Client: My nanobody covers a patch of strands, helices and a loop on NADH-quinone oxidoreductase subunit C from Bacteroidota.

The target is: MADPTKEESTAAQDTAAAQDPTAQQNAQVLSLLHSLFGEATFSDVHEPYGLLTVTTKREHIHNIVAGLQKDETLKFHFLTTMCGINYPDNLNQELGMIYHLHSLIHNIRLRIKIFFPVADPVVPTLTDLYATANWMEREAYDFYGIIFTGHPNLRRILNVEDMDYFPMRRQYPLEDGTREDKTDLFFGR

The starting design is: QVQLVESGGGMVQPGGSLRLSCAASGFTFRNYLMSWVRRAPGKGPEWVSYIVERYNVIDYADSVKGRFTISRDNAKNTLYLQMNSLKPEDTALYYCARLDFGGGVSGEVIWGQGTQVTVSS

Structure prediction before any mutation:
Amino acid sequence: MADPTKEESTAAQDTAAAQDPTAQQNAQVLSLLHSLFGEATFSDVHEPYGLLTVTTKREHIHNIVAGLQKDETLKFHFLTTMCGINYPDNLNQELGMIYHLHSLIHNIRLRIKIFFPVADPVVPTLTDLYATANWMEREAYDFYGIIFTGHPNLRRILNVEDMDYFPMRRQYPLEDGTREDKTDLFFGR
Amino acid sequence: QVQLVESGGGMVQPGGSLRLSCAASGFTFRNYLMSWVRRAPGKGPEWVSYIVERYNVIDYADSVKGRFTISRDNAKNTLYLQMNSLKPEDTALYYCARLDFGGGVSGEVIWGQGTQVTVSS
Repeated sequence: MADPTKEESTAAQDTAAAQDPTAQQNAQVLSLLHSLFGEATFSDVHEPYGLLTVTTKREHIHNIVAGLQKDETLKFHFLTTMCGINYPDNLNQELGMIYHLHSLIHNIRLRIKIFFPVADPVVPTLTDLYATANWMEREAYDFYGIIFTGHPNLRRILNVEDMDYFPMRRQYPLEDGTREDKTDLFFGR
Repeated sequence: QVQLVESGGGMVQPGGSLRLSCAASGFTFRNYLMSWVRRAPGKGPEWVSYIVERYNVIDYADSVKGRFTISRDNAKNTLYLQMNSLKPEDTALYYCARLDFGGGVSGEVIWGQGTQVTVSS
């Protein structure tokens, strides 16, 4: 009950989840995204288990995240997750990145996905925007071979530098690493 | 049961110092993003600082940079905020918060009850 972001509102929220505050917040976030960057910038918009999820192109990701970071209305100050994903059957879009942004003071979350070819696995770094991106990008490089243009020190962390493969690309379940599966699906595990 | 309990608030004159503590229990403390948030009278909440142990990342709101220092002691499951050069505008109820990090799926935020800091002549 000591949550400083909660307003006292118990009356007249109707039913079930149909009019819940999460759906209203997601609509507000989506409206902001459309206003700042254009509706056409985003595709595959959905809200699995209440988490607004959008897809965009890799050339847009830095601009979008920077704009959300600077936005004073919803205050997305935290980048809580950057993780790689692999869909080997999705030709020319086999690799991707998942980004989670969080506004702690409004308790709003947003998931952004990008996809790109495994043959050209290059995306812009976010290390100029969030200090947490440094290690998370190194983790994605280490496991997936995704190259973050502009990263100040992109080298292997968990796998030795002379390892000649990226363990999450082919032999491992799509999005079903222990940590990655939890970010995309809300089913039982 | 997950619990966060803040302490160390009080009254102090401008230019003074206080050290806030947040005792944590019921979870593996070092695995989470820990943050301080404050709420001044009649104002909305304002983020103050966070620390992510796994990546050794610390960040501060511009309004407190250079005056406040966040730290944690994993052996004691305690988060700290050292506040120096306090100003009247630092007067607020200070909360510690735990935020899921890296796993992101739940988005759950756990709050303490807050500890009052009052800076006045």

What holds them together?

Consultant: Numbering each chain sequentially, the binder's W47, Y50 and L99 gather around target F78, while L99, V109 and W111 cover target L104. CDR2 meets the helical surface, and G102 in CDR3 pairs backbones with target T80. These structures and all effects on binding are computed, so treat them as plausible estimates rather than measurements.

Client: What does the first trial, Y55I+V57L+S106Y, do?

Consultant: Predicted affinity is about the same, so the starting design stays. In CDR3, Y106 reaches target P48, Y49, L51 and F187 as the pose shifts. In CDR2, L57 keeps the old contacts, but I55 loses target M136 and a hydrogen bond to E139. Gains and losses may cancel.

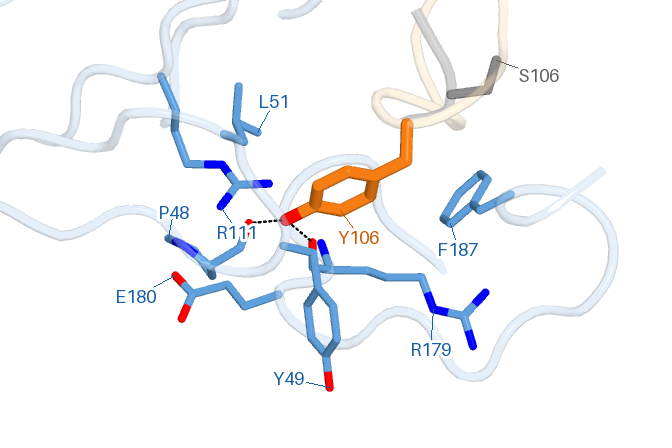
S106Y is shown with the old side chain gray, the new one orange, and target residues including P48, Y49 and F187 blue. Each close-up shows one of several predicted models, with close polar atoms joined by dashes; the text goes by what most predictions agree on, which may be fewer bonds.

Client: And Y55V+G103R?

Consultant: Predicted affinity is higher, making this the best design so far. V55 keeps only target W135, while R103 in CDR3 grazes target C83 and F143, where glycine had no steady partner. These contacts don't explain the gain.

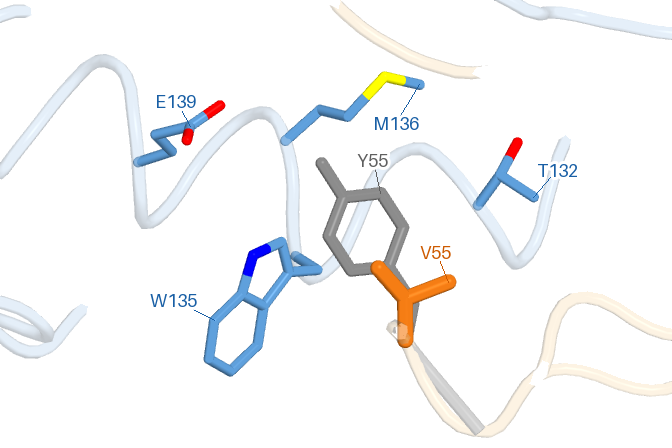
Y55V is shown with target T132, W135, M136 and E139.

Client: What about adding V105Y?

Consultant: This is expected to be a stronger binder, and it carries forward. Valine at this CDR3 position rests against target H100. With a shift in pose, tyrosine also reaches T80 and R109 and hydrogen-bonds to H102. A broad ring with a polar tip probably suits these polar strand residues.

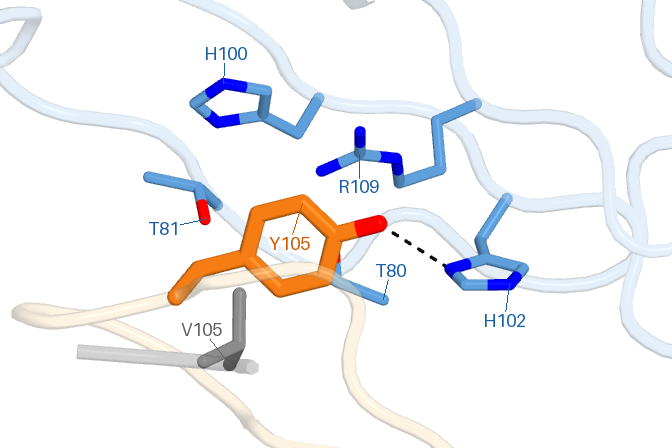
V105Y is shown with target T80, H100, H102 and R109.

Client: How does A97I+S106E fare?

Consultant: Predicted affinity is much lower, and no reliable pose emerges. In the best design so far, CDR3's A97 sits at the edge of target L104, and the S106 backbone hydrogen-bonds to target R109. Either added bulk or added charge could be responsible.

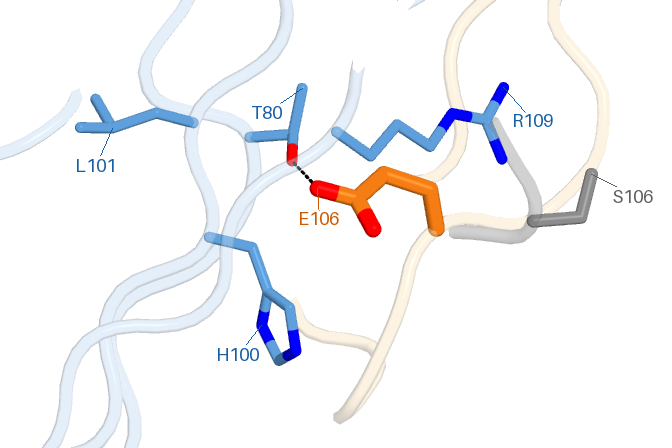
S106E is shown with target T80, H100 and R109.

Client: And F29I+V52I+V55Y?

Consultant: Predicted affinity rises, and all three mutations are kept. The restored Y55 spans target T132, W135 and M136, where valine met only W135. I29 in CDR1 has no steady contact, and I52 in CDR2 only brushes T132, like their predecessors. Elsewhere, binder Y105 gains packing against target H102, while binder F101 loses its packing. Wider helix coverage may help, but no mutation is isolated.

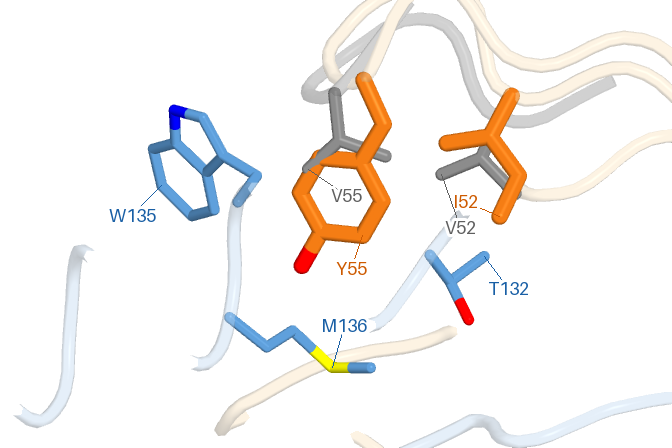
V55Y and V52I are shown with target T132, W135 and M136.

Client: What happens with Y50F+G102Q+Y105F?

Consultant: It is expected to be a much weaker binder. The pose shifts, and F105 loses tyrosine's packing and its hydrogen bond to target H102, making just a backbone bond to R109. Binder Y55 loses target T132. F50 gains T132, and Q102 reaches target M82, M136 and E139, so new contacts alone guarantee nothing. The missing hydroxyl at 105 is one possible cause.

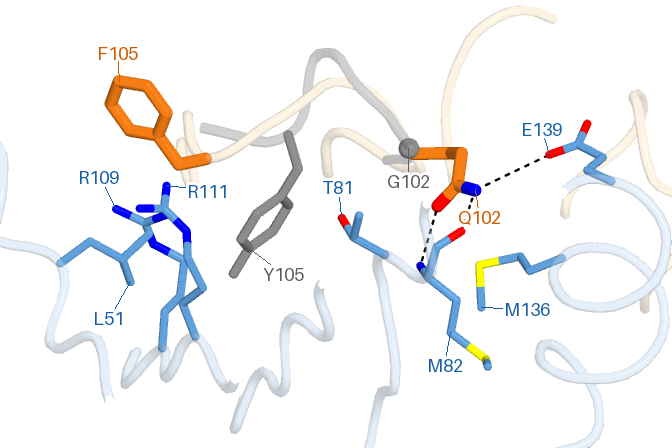
Y105F and G102Q are shown with target M82, R109, M136 and E139, with the old binder laid onto the new pose.

Client: What about S35A alone?

Consultant: Predicted affinity is lower. Either residue at this CDR1 position only skims target F78 and L104, but binder W47 loses its contact with F78. Serine may help position that neighbouring ring.

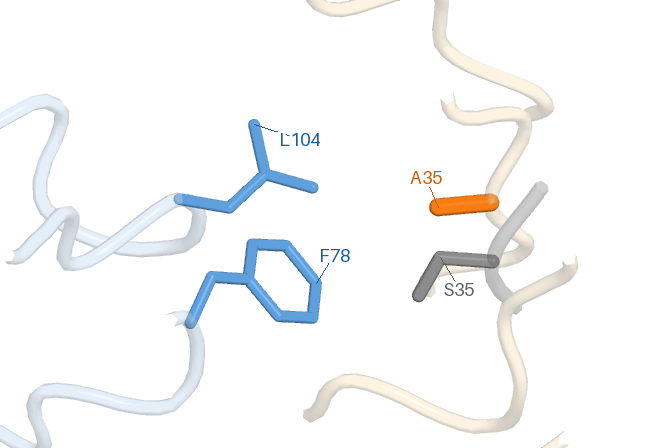
S35A is shown with target F78 and L104.

Client: And V57I+Y105P?

Consultant: Predicted affinity falls sharply, with no dependable pose. Proline removes the ring lying across the target strands and restricts the CDR3 backbone, a likely cause. Enlarging V57 against target A131 and T132 could also contribute.

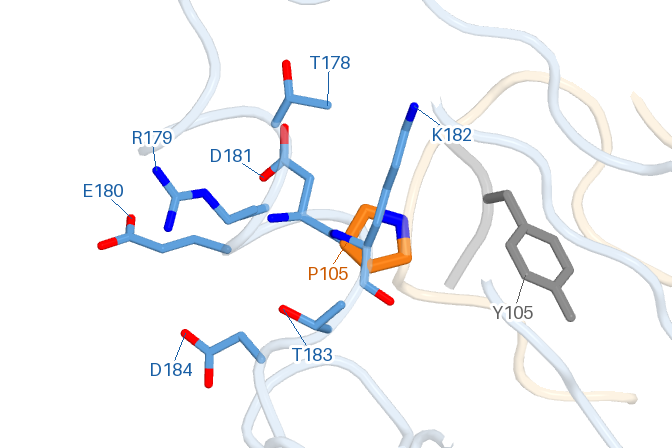
Y105P is shown with target T178 through D184, with the variant laid onto the earlier design's pose.

Client: What does S35W do?

Consultant: A far weaker binder is expected, and its placement is uncertain. Tryptophan probably cannot fit the space serine occupies beside target F78 and L104.

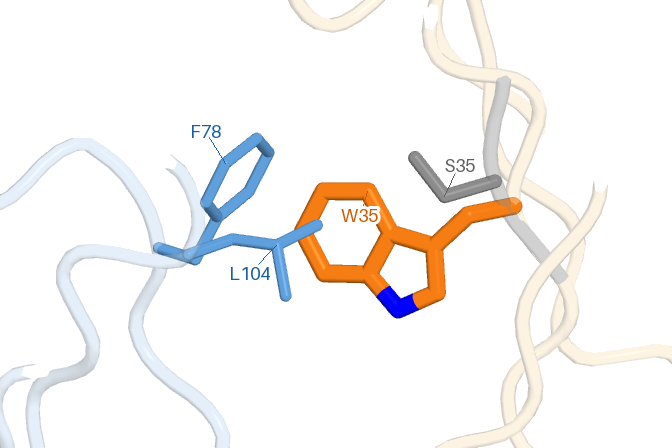
S35W is shown with target F78 and L104.

Client: And Y50W?

Consultant: Predicted affinity drops. The larger CDR2 ring keeps target F78 and adds T132, but binder W47 loses F78 and binder V57 loses T132. It seems to gain contact at its neighbours' expense.

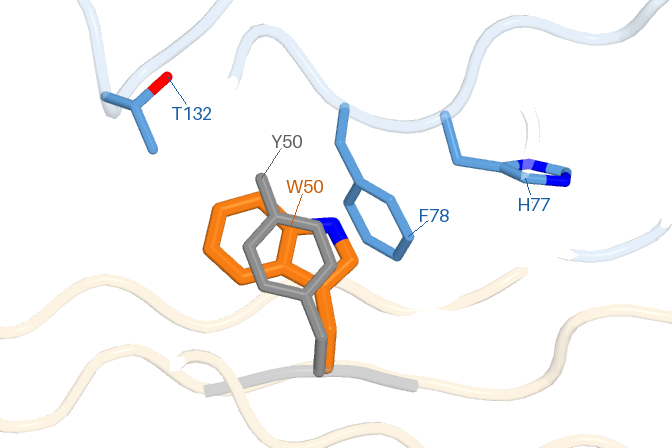
Y50W is shown with target H77, F78 and T132.

Client: How about Y50V+Y55F+R103L?

Consultant: This is expected to be a weaker binder. Each position keeps its target partners: F78 for V50, the helical patch for F55 and C83 for L103. Binder L99 does lose target L104, which may matter, but the contacts don't single out a mutation.

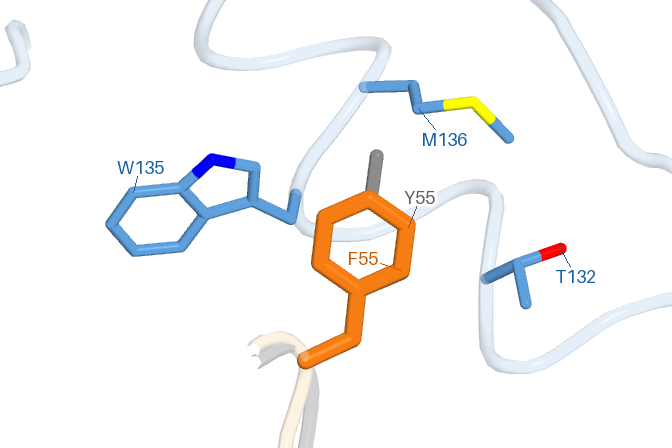
Y55F is shown with target T132, W135 and M136.

Client: What comes of L33K+L99P+Y105D?

Consultant: Predicted affinity is far lower, and no pose is trustworthy. L33 in CDR1 and L99 in CDR3 both lie against target F78, with L99 also covering H102 and L104. A charge and a proline probably suit that greasy patch poorly, and aspartate cannot span the strands as Y105 does.

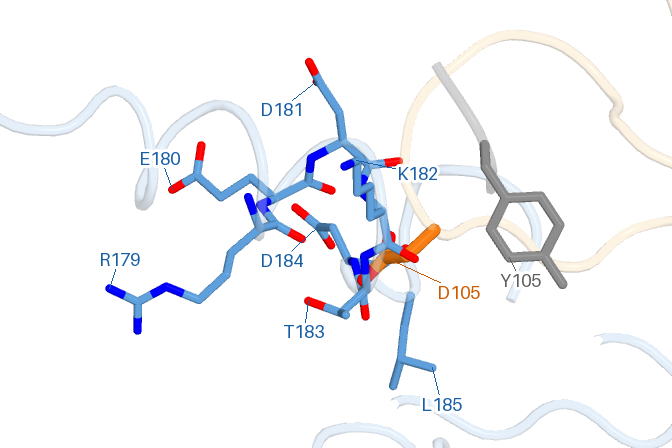
Y105D is shown with target R179 through L185, with the variant laid onto the earlier design's pose.

Client: And S106G?

Consultant: Expect a much weaker binder. The backbone hydrogen bond to target R109 passes from binder position 106 to G107. Glycine's flexibility may let CDR3 slip, though this small contact change hardly explains so large a loss.

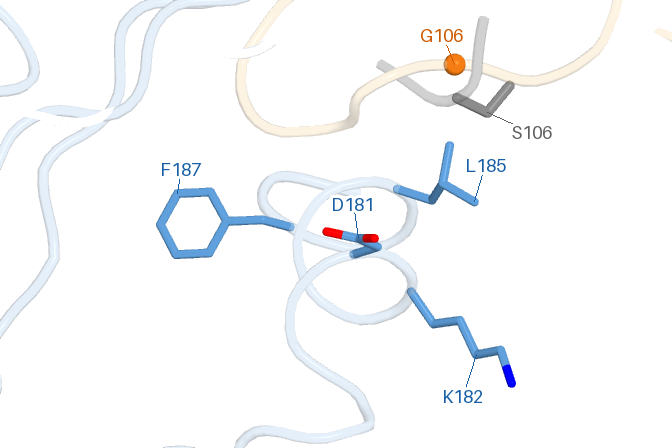
S106G is shown with target D181, K182, L185 and F187.

Client: What about Y50H+L99T+S106F?

Consultant: Predicted affinity is much lower, with no convincing pose. Two binder side chains against target F78 become smaller and more polar, while the serine whose backbone bonds to target R109 becomes bulky. Any of these could hurt.

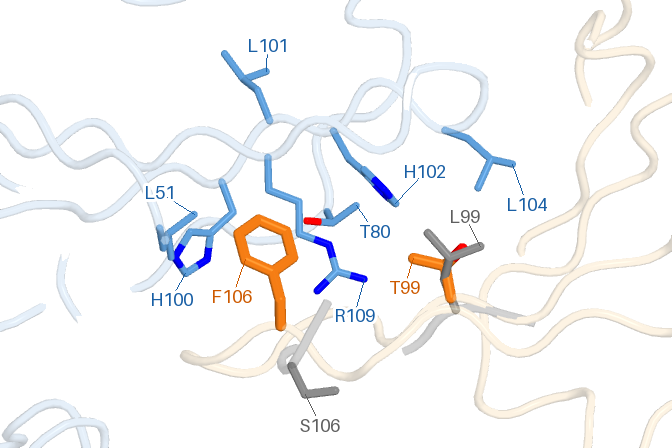
S106F and L99T are shown with target H100, H102, L104 and R109.

Client: And F101E?

Consultant: Predicted affinity is lower. Both residues at this CDR3 position make only glancing contact with target T80, so the contacts leave the loss unexplained.

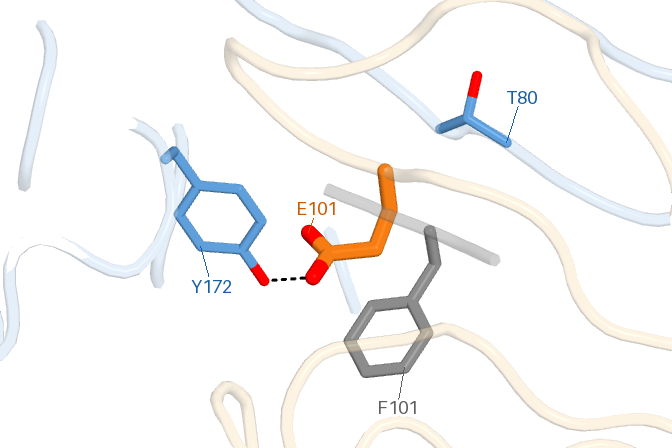
F101E is shown with target T80 and Y172.

Client: Which design is best overall?

Consultant: The one from the fifth trial, carrying F29I+V52I+G103R+V105Y. Its predicted affinity is much higher than the starting design's, and its interface is modelled with confidence.

Its sequence is: QVQLVESGGGMVQPGGSLRLSCAASGFTIRNYLMSWVRRAPGKGPEWVSYIIERYNVIDYADSVKGRFTISRDNAKNTLYLQMNSLKPEDTALYYCARLDFGRGYSGEVIWGQGTQVTVSS

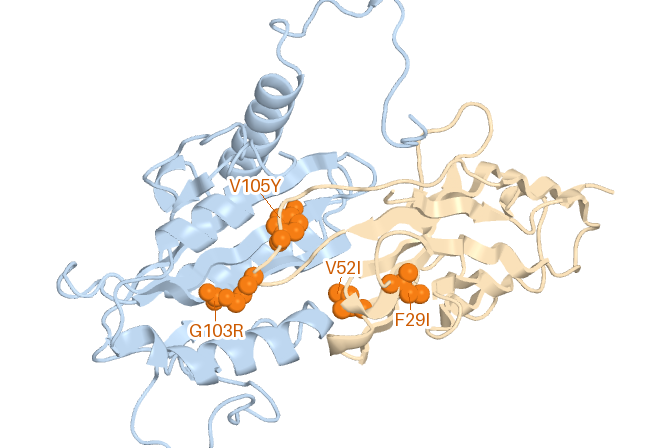
The final complex is shown with the target pale blue, the binder pale orange and the side chains that differ from the start as orange spheres.

Client: So what does this target want from a binder?

Consultant: The predictions favor a hydrophobic cover for target F78 and L104, built from binder L33, V37, W47, Y50, L99, V109 and W111, with framework residues also meeting the target's N-terminal loop. On the strands, they favor tyrosine at binder position 105, the only gain traced to a single mutation, flanked by backbone hydrogen bonds from G102 and S106. Binder Y55 and V57 suit the helical patch, and R103 meets target C83, though their separate contributions are unresolved.

They also favor keeping serine at binder positions 35 and 106. They disfavor tryptophan at 35 or 50, glycine at 106 and glutamate at 101, as well as every combination tried that replaces L99 or Y105.